Scientist: The target is a phosphotransferase system IIA component from Gammaproteobacteria. The site spans helical, strand and loop residues, and the binder is an antibody Fv.

Target: MILEFSQGKLIANAHELMVRLNGPGRITFQAAADAIELVGIANVVTAFGGGISWSVQLDSADQLEALAEELGVKIKGLR

Starting binder: VH: QITLKESGPTLVKPTQTLTLTCTFSGFSSSTRFMRFSWIRQPPGKALEWLALIRSNDRQSNNPSLKSRLTVTKDTSKNQVVLTMTNMDPVDTATYYCARDSYYTDFDYWGQGTLVTVSS VL: DIQMTQSPSSLSTSVGDRVTITCRASQGNEDDVAWYQQKPGKAPKLLIYEGSVPDSGVASRFSGSGSGTDFTFTISSLQPEDVATYFCQQEGIQGWTFGQGTKLEIK

The predicted pose of the binder on its target:
């Protein structure tokens, strides 16, 4: 899956996610699906591994839900 | 409004293949993605998750059951189908179809169907 | 492979009493535990998810709490219609694992 959002691209399959940010620096984040937490109320993707943690806010619930489906990961914190 | 109903044989002989169908209806307009699972409960015992199928037709199986399980979906008929090979008397259980939306756990269940495996 | 161990296995108590059921996970994979009610001959009904969030339409006497590997389900004032078996559940890496259940009866 490739999904565009306001700050860049999400590139995902059943095993991992890469986030590629816009801009000349070509900043990327990457994590395995089992290291990812999806936070519904804030539309945030967070990851932790190897002593590094990162988070990225997405634009909408639709983007987060598409990511949940692709990775097979639950969305937490939505009431 | 969401309903699930299991159908299929109630008696199966050892070594035969079980085929169960879950028919679902009603949709939440606020949730586009959901998973359908098969879960069984032997008489007097704990629930055991068997397999799921996603909205994109990807499936996941309980690894303890290896390749005995296949789950398919026919969206045009609102059906999810479980196939389980090489049935044994220890597989005697009530089989449930259940749904989750990635936001909650299993919030909708069918009534279940008892499948007895005996000679 | 996550194991969920419930305590007690059965409980007999009086209408109006406070009921407490515990569930221990063999590993703390996530802090999300669900609690289900199952009446004889019926499918389970989701009561609590994410450890403490009641499902829609669930009576206020039902609650959940806990962290790490220890989780608690409480009925603040037992009613006659609460006679059932109660299960905890956690999602792990390889699927869902359910507790063995606690059978609740009125004395």

Colleague: The structures are computed rather than measured, as is every verdict on whether binding rises, falls or holds. HC and LC mark the binder's heavy and light chains, numbered sequentially rather than by an antibody scheme.

Scientist: HC Arg32 grazes target Asp62, and HC Phe33 rests against target Glu65, Ala66 and Glu69. Does HC Arg32Pro + Phe33Tyr damage the interface?

Colleague: Yes, predicted binding suffers. The candidate cannot be placed reliably. Proline may distort the loop, or the added hydroxyl may fit poorly against the helix.

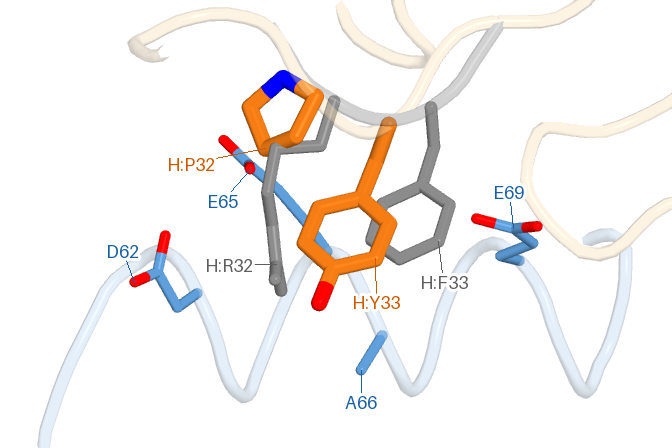
HC Arg32Pro + Phe33Tyr near target Asp62, Glu65, Ala66 and Glu69, with old side chains gray, new ones orange and target residues blue. Throughout, dashed lines are the polar contacts of just the one model drawn; the text goes by what most predictions agree on, which may be fewer bonds.

Scientist: HC Asn56 lies against target Glu69 and makes a backbone hydrogen bond to it. Does HC Asn56Thr help, hurt or do neither?

Colleague: It hurts predicted binding and leaves the geometry uncertain. Threonine branches close to the backbone and may not support the loop shape that asparagine allows.

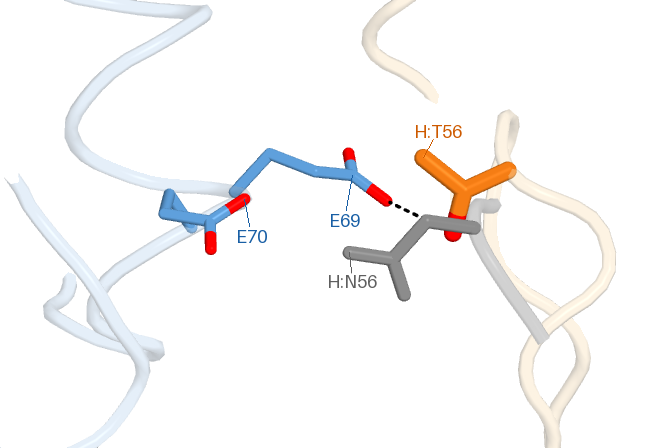
HC Asn56Thr beside target Glu69 and Glu70.

Scientist: What does HC Asn56Glu + LC Gln94Asn do? It replaces that same asparagine, plus a glutamine with no lasting target contact.

Colleague: It loosens the modelled interaction, and no clear binding mode emerges. Target Glu69 and Glu70 could repel the new glutamate, though neither mutation is tested alone.

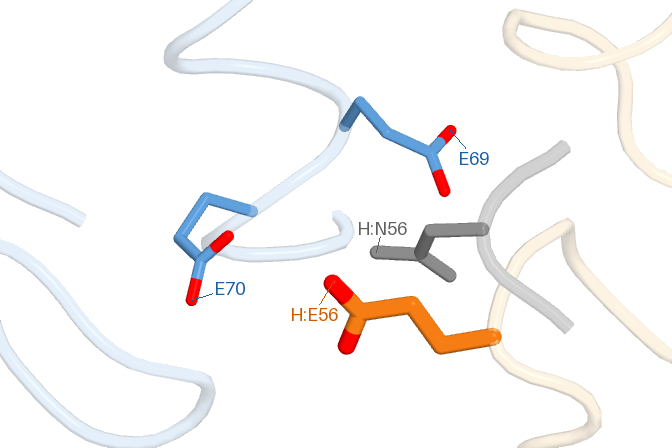
HC Asn56Glu beside target Glu69 and Glu70.

Scientist: LC Glu30 has no stable partner on the target. Does LC Glu30Arg strengthen binding?

Colleague: Yes, it greatly strengthens predicted binding, and this candidate becomes the parent sequence. The arginine hydrogen-bonds to the backbone of target Ala33 and Ile36 and lies against Asp34 and Val73. Its reach and hydrogen-bond donors probably give it an anchor that glutamate cannot provide, with a charge better suited to this acidic neighborhood.

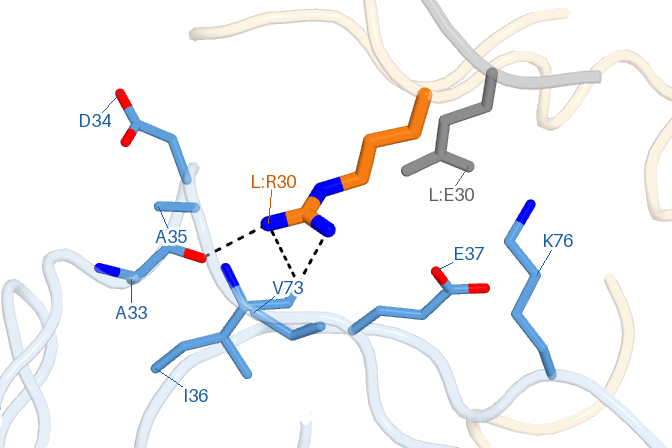
LC Glu30Arg with target Ala33, Asp34, Ile36 and Val73.

Scientist: HC Thr104 brushes target Lys74, while HC Asp105 forms a salt bridge with it. Is HC Thr104Trp + Asp105Trp an upgrade?

Colleague: No, a large predicted downgrade, without a trustworthy structure. Tryptophan cannot keep the salt bridge, and adjacent bulky rings may crowd the loop.

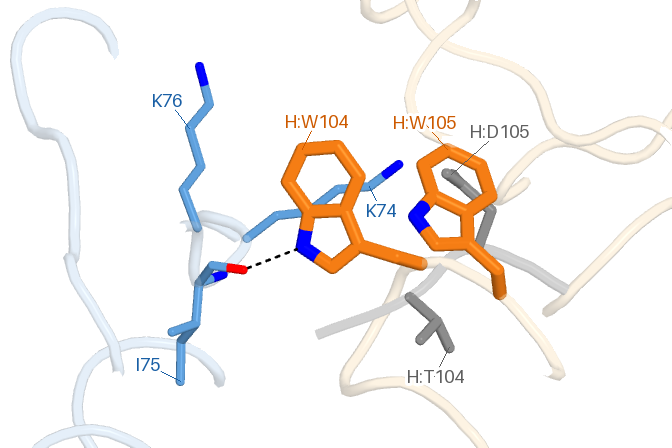
HC Thr104Trp + Asp105Trp near target Lys74, Ile75 and Lys76.

Scientist: HC Phe36 makes no consistent target contact. Can you tell me whether HC Phe36Tyr damages the interface?

Colleague: Yes, binding is expected to suffer. Tyrosine also stays off the target, but the parent's backbone hydrogen bond from HC Ser30 to target Arg79 disappears, as does the bond from HC Tyr102 to target Glu69. The hydroxyl may shift the loops indirectly.

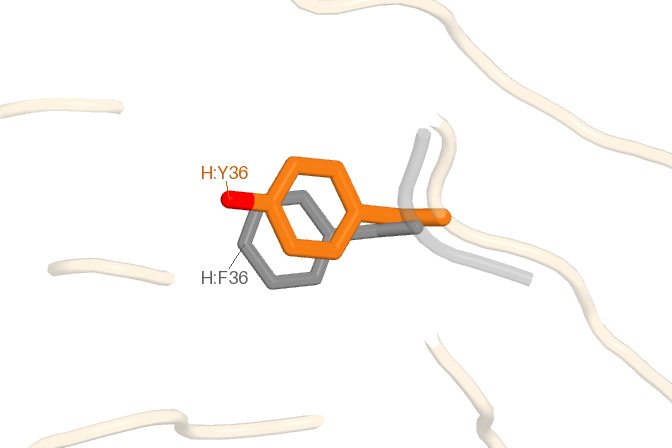
HC Phe36Tyr, with no target residue near enough to draw.

Scientist: HC Asn56 holds target Glu69, and LC Arg30 bonds to target Ala33 and Ile36. How do you rate HC Asn56Thr + LC Arg30Leu?

Colleague: It hurts badly in the prediction, and the contacts are unresolved. The threonine is already unfavorable alone in the starting binder, and leucine probably adds to the cost because its side chain cannot hydrogen-bond.

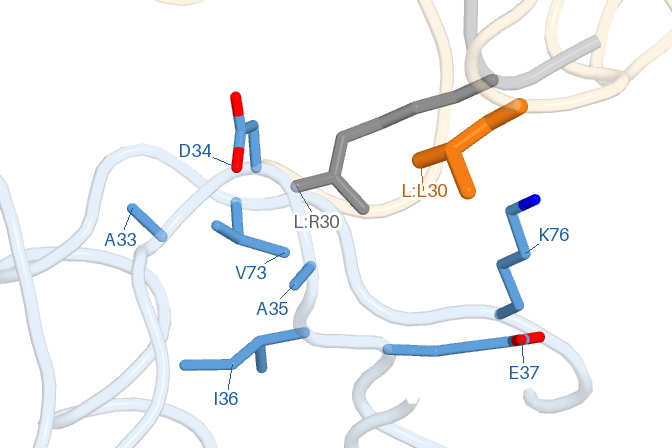
LC Arg30Leu with target Ala33, Asp34, Ile36 and Val73.

Scientist: In the current parent sequence, HC Arg32 forms a salt bridge with target Asp62, and LC Asp32 only skims target Lys74 and Lys76. Say what HC Arg32Lys + LC Asp32Asn does.

Colleague: It tightens the predicted interaction, so both mutations join the parent sequence. Lysine keeps the bridge, and asparagine still skims the same residues. Elsewhere, HC Thr104 gains a backbone hydrogen bond to target Lys74, although HC Arg35 now brings a like charge near that lysine and HC Ser30 loses its bond to target Arg79. The loops may settle more favorably, but these mixed changes do not clearly explain the gain, and neither mutation can take sole credit.

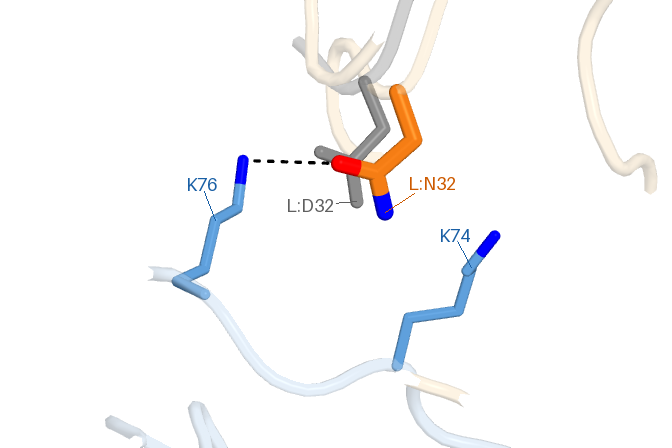
LC Asp32Asn beside target Lys74 and Lys76.

Scientist: HC Tyr103 hydrogen-bonds to target Glu65 and nestles against Ile75 and Leu78. LC Arg30 now bonds to target Lys76 as well as Ala33 and Ile36. Does HC Tyr103Phe + LC Arg30Tyr strengthen binding?

Colleague: No, computed binding gets much weaker, and the placement is unreliable. Removing the hydroxyl and the guanidinium group together probably sacrifices hydrogen bonds from both chains.

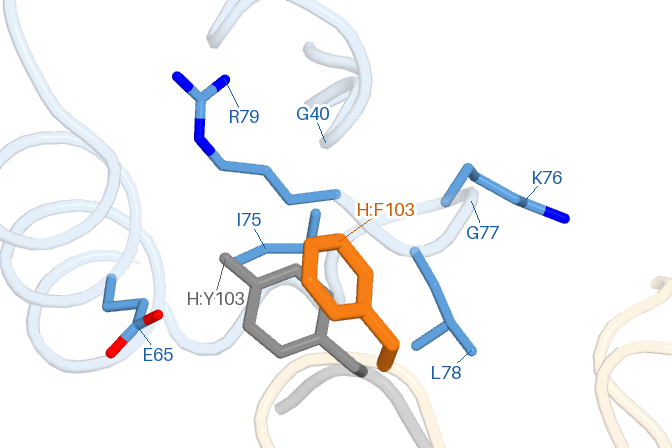
HC Tyr103Phe, overlaid on the parent's pose, with target Glu65, Ile75 and Leu78.

Scientist: HC Asp100 just reaches target Lys74. HC Tyr102 sits against target Ala68 and Glu69, hydrogen-bonds to the latter, and pairs backbone to backbone with Ile75. Is HC Asp100Ala + Tyr102Arg an upgrade?

Colleague: No, a steep predicted downgrade, with no dependable arrangement to inspect. The pair removes a well-placed ring and makes the loop more positive near target Lys74, and either could be costly.

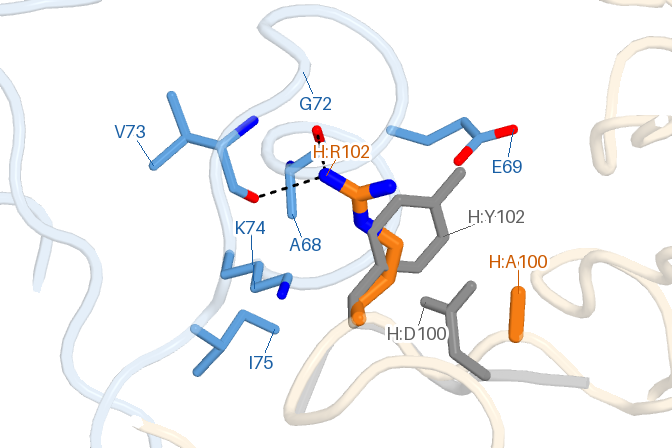
HC Asp100Ala + Tyr102Arg with target Ala68, Glu69, Lys74 and Ile75.

Scientist: LC Gly92 has no regular contact with the target. Does LC Gly92Arg damage the interface?

Colleague: Yes, modelled binding suffers. The arginine finds no steady partner. HC Arg54 gains a bond to the backbone of target Glu69, LC Glu91 meets target Lys74, and HC Arg35 is no longer close to that lysine. These shifts look favorable, so they do not explain the loss.

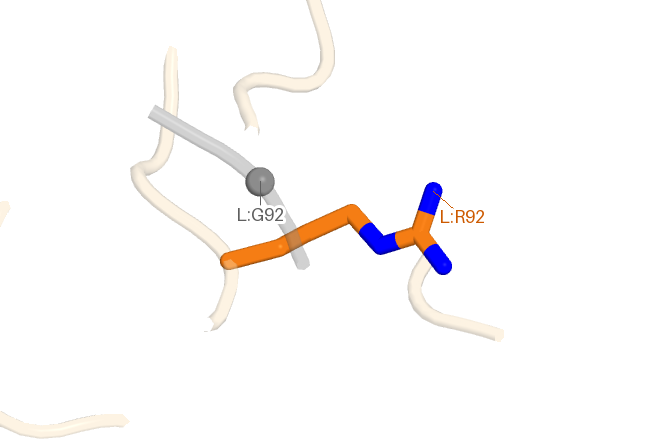
LC Gly92Arg, with no target residue within drawing range.

Scientist: HC Asn56 now bonds to target Glu69 through both backbone and side chain. Does HC Asn56Ala help, hurt or do neither?

Colleague: It hurts, by the prediction. Alanine lets go of the target, and LC Arg30 slips off target Val73. New bonds from HC Arg54 and LC Arg30 to the target backbone, at Glu69 and Asp34 respectively, apparently fail to compensate. Taken with threonine and glutamate, this suggests that asparagine's shape and amide both matter.

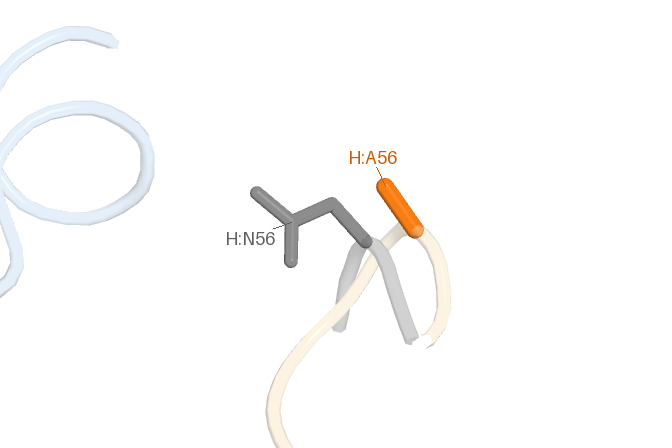
HC Asn56Ala, with the old binder overlaid on the new pose and no target residue close enough to draw.

Scientist: HC Thr104 has its backbone bond to target Lys74, while LC Ile93 has no persistent contact. What does HC Thr104Ile + LC Ile93Phe do?

Colleague: It loosens the computed interaction. The new isoleucine touches target Leu78 instead of bonding to Lys74, and phenylalanine stays unengaged. That may be a poor trade, though an indirect LC effect remains possible.

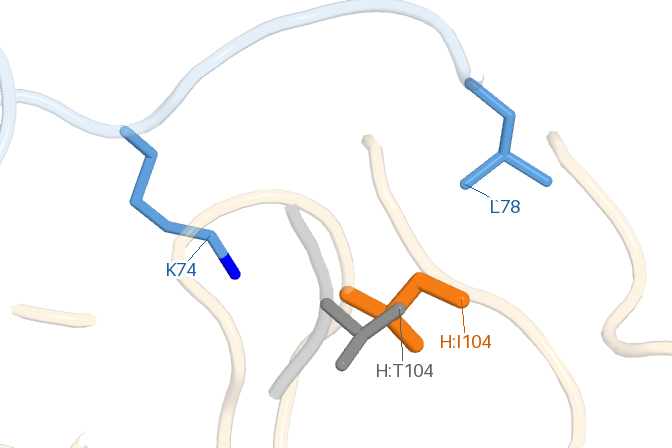
HC Thr104Ile with target Lys74 and Leu78.

Scientist: HC Phe33 now covers target Asp62, Glu65, Ala66 and Glu69. Does HC Phe33Leu strengthen binding?

Colleague: No, predicted binding gets far weaker. Leucine reaches only target Glu65 and Glu69. HC Tyr102 loses its hydrogen bond to that Glu69, and HC Arg54 swaps packing against it for a bond to its backbone. The broad, flat ring probably spans the helix in a way leucine cannot.

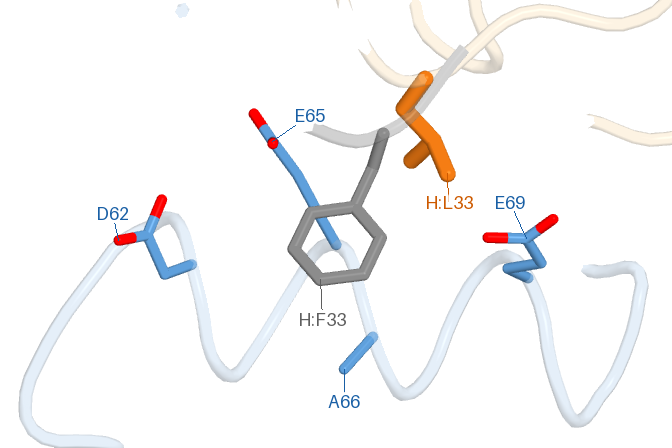
HC Phe33Leu against target Asp62, Glu65, Ala66 and Glu69.

Scientist: Returning to HC Thr104 and its backbone bond to target Lys74, is HC Thr104Gln an upgrade?

Colleague: No, a major predicted downgrade, with no convincing bound structure. Glutamine, isoleucine and tryptophan are all larger than threonine, so a compact polar residue may best position this backbone.

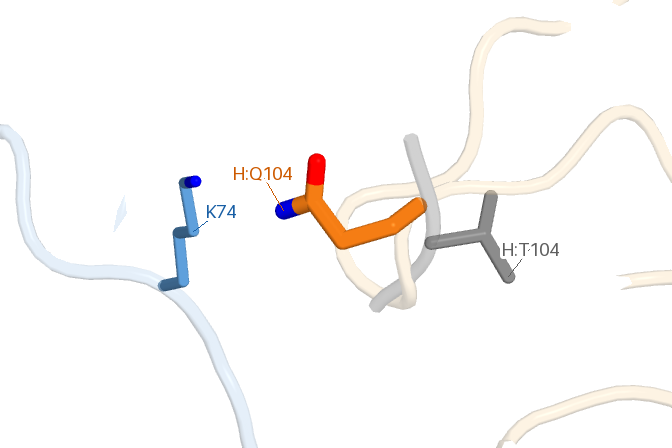
HC Thr104Gln beside target Lys74.

Scientist: Which candidate comes out best overall?

Colleague: The one carrying LC Glu30Arg + HC Arg32Lys + LC Asp32Asn. It is predicted to bind far better than the start, with moderate confidence in its interface.

Final binder: VH: QITLKESGPTLVKPTQTLTLTCTFSGFSSSTKFMRFSWIRQPPGKALEWLALIRSNDRQSNNPSLKSRLTVTKDTSKNQVVLTMTNMDPVDTATYYCARDSYYTDFDYWGQGTLVTVSS VL: DIQMTQSPSSLSTSVGDRVTITCRASQGNRDNVAWYQQKPGKAPKLLIYEGSVPDSGVASRFSGSGSGTDFTFTISSLQPEDVATYFCQQEGIQGWTFGQGTKLEIK

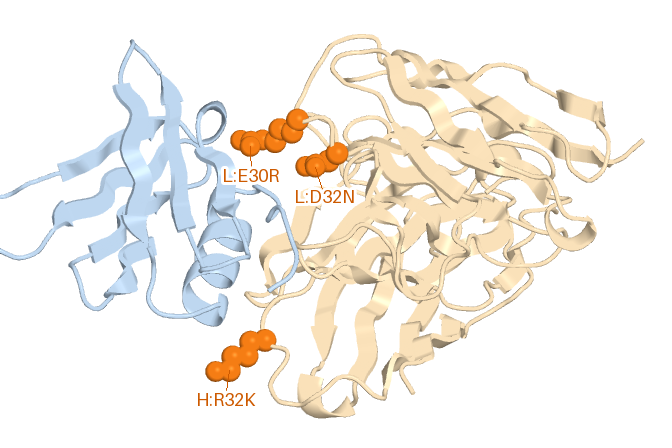
The whole final complex, with the target pale blue, the binder pale orange and side chains that differ from the start as orange spheres.

Scientist: So what does this target want from a binder?

Colleague: Most clearly, the predictions favor arginine at LC 30, reaching the target backbone at Ala33 and Ile36. Along the acidic helix, they favor the ring of HC Phe33 and the amide of HC Asn56, with HC Tyr102 and Tyr103 supplying packing and hydrogen bonds to target Glu69 and Glu65. Around target Lys74, they favor compact HC Thr104 and acidic HC Asp105, although the evidence for that aspartate and the tyrosines comes from paired mutations. HC Lys32 and LC Asn32 are favored together, with the lysine bridging to target Asp62, while the untested HC Arg58 bridges to target Glu70.

They argue against enlarging HC 104, replacing HC Phe33 or Asn56, or giving up LC Arg30. Even positions off the interface, such as HC Phe36 and LC Gly92, can cost predicted binding when changed.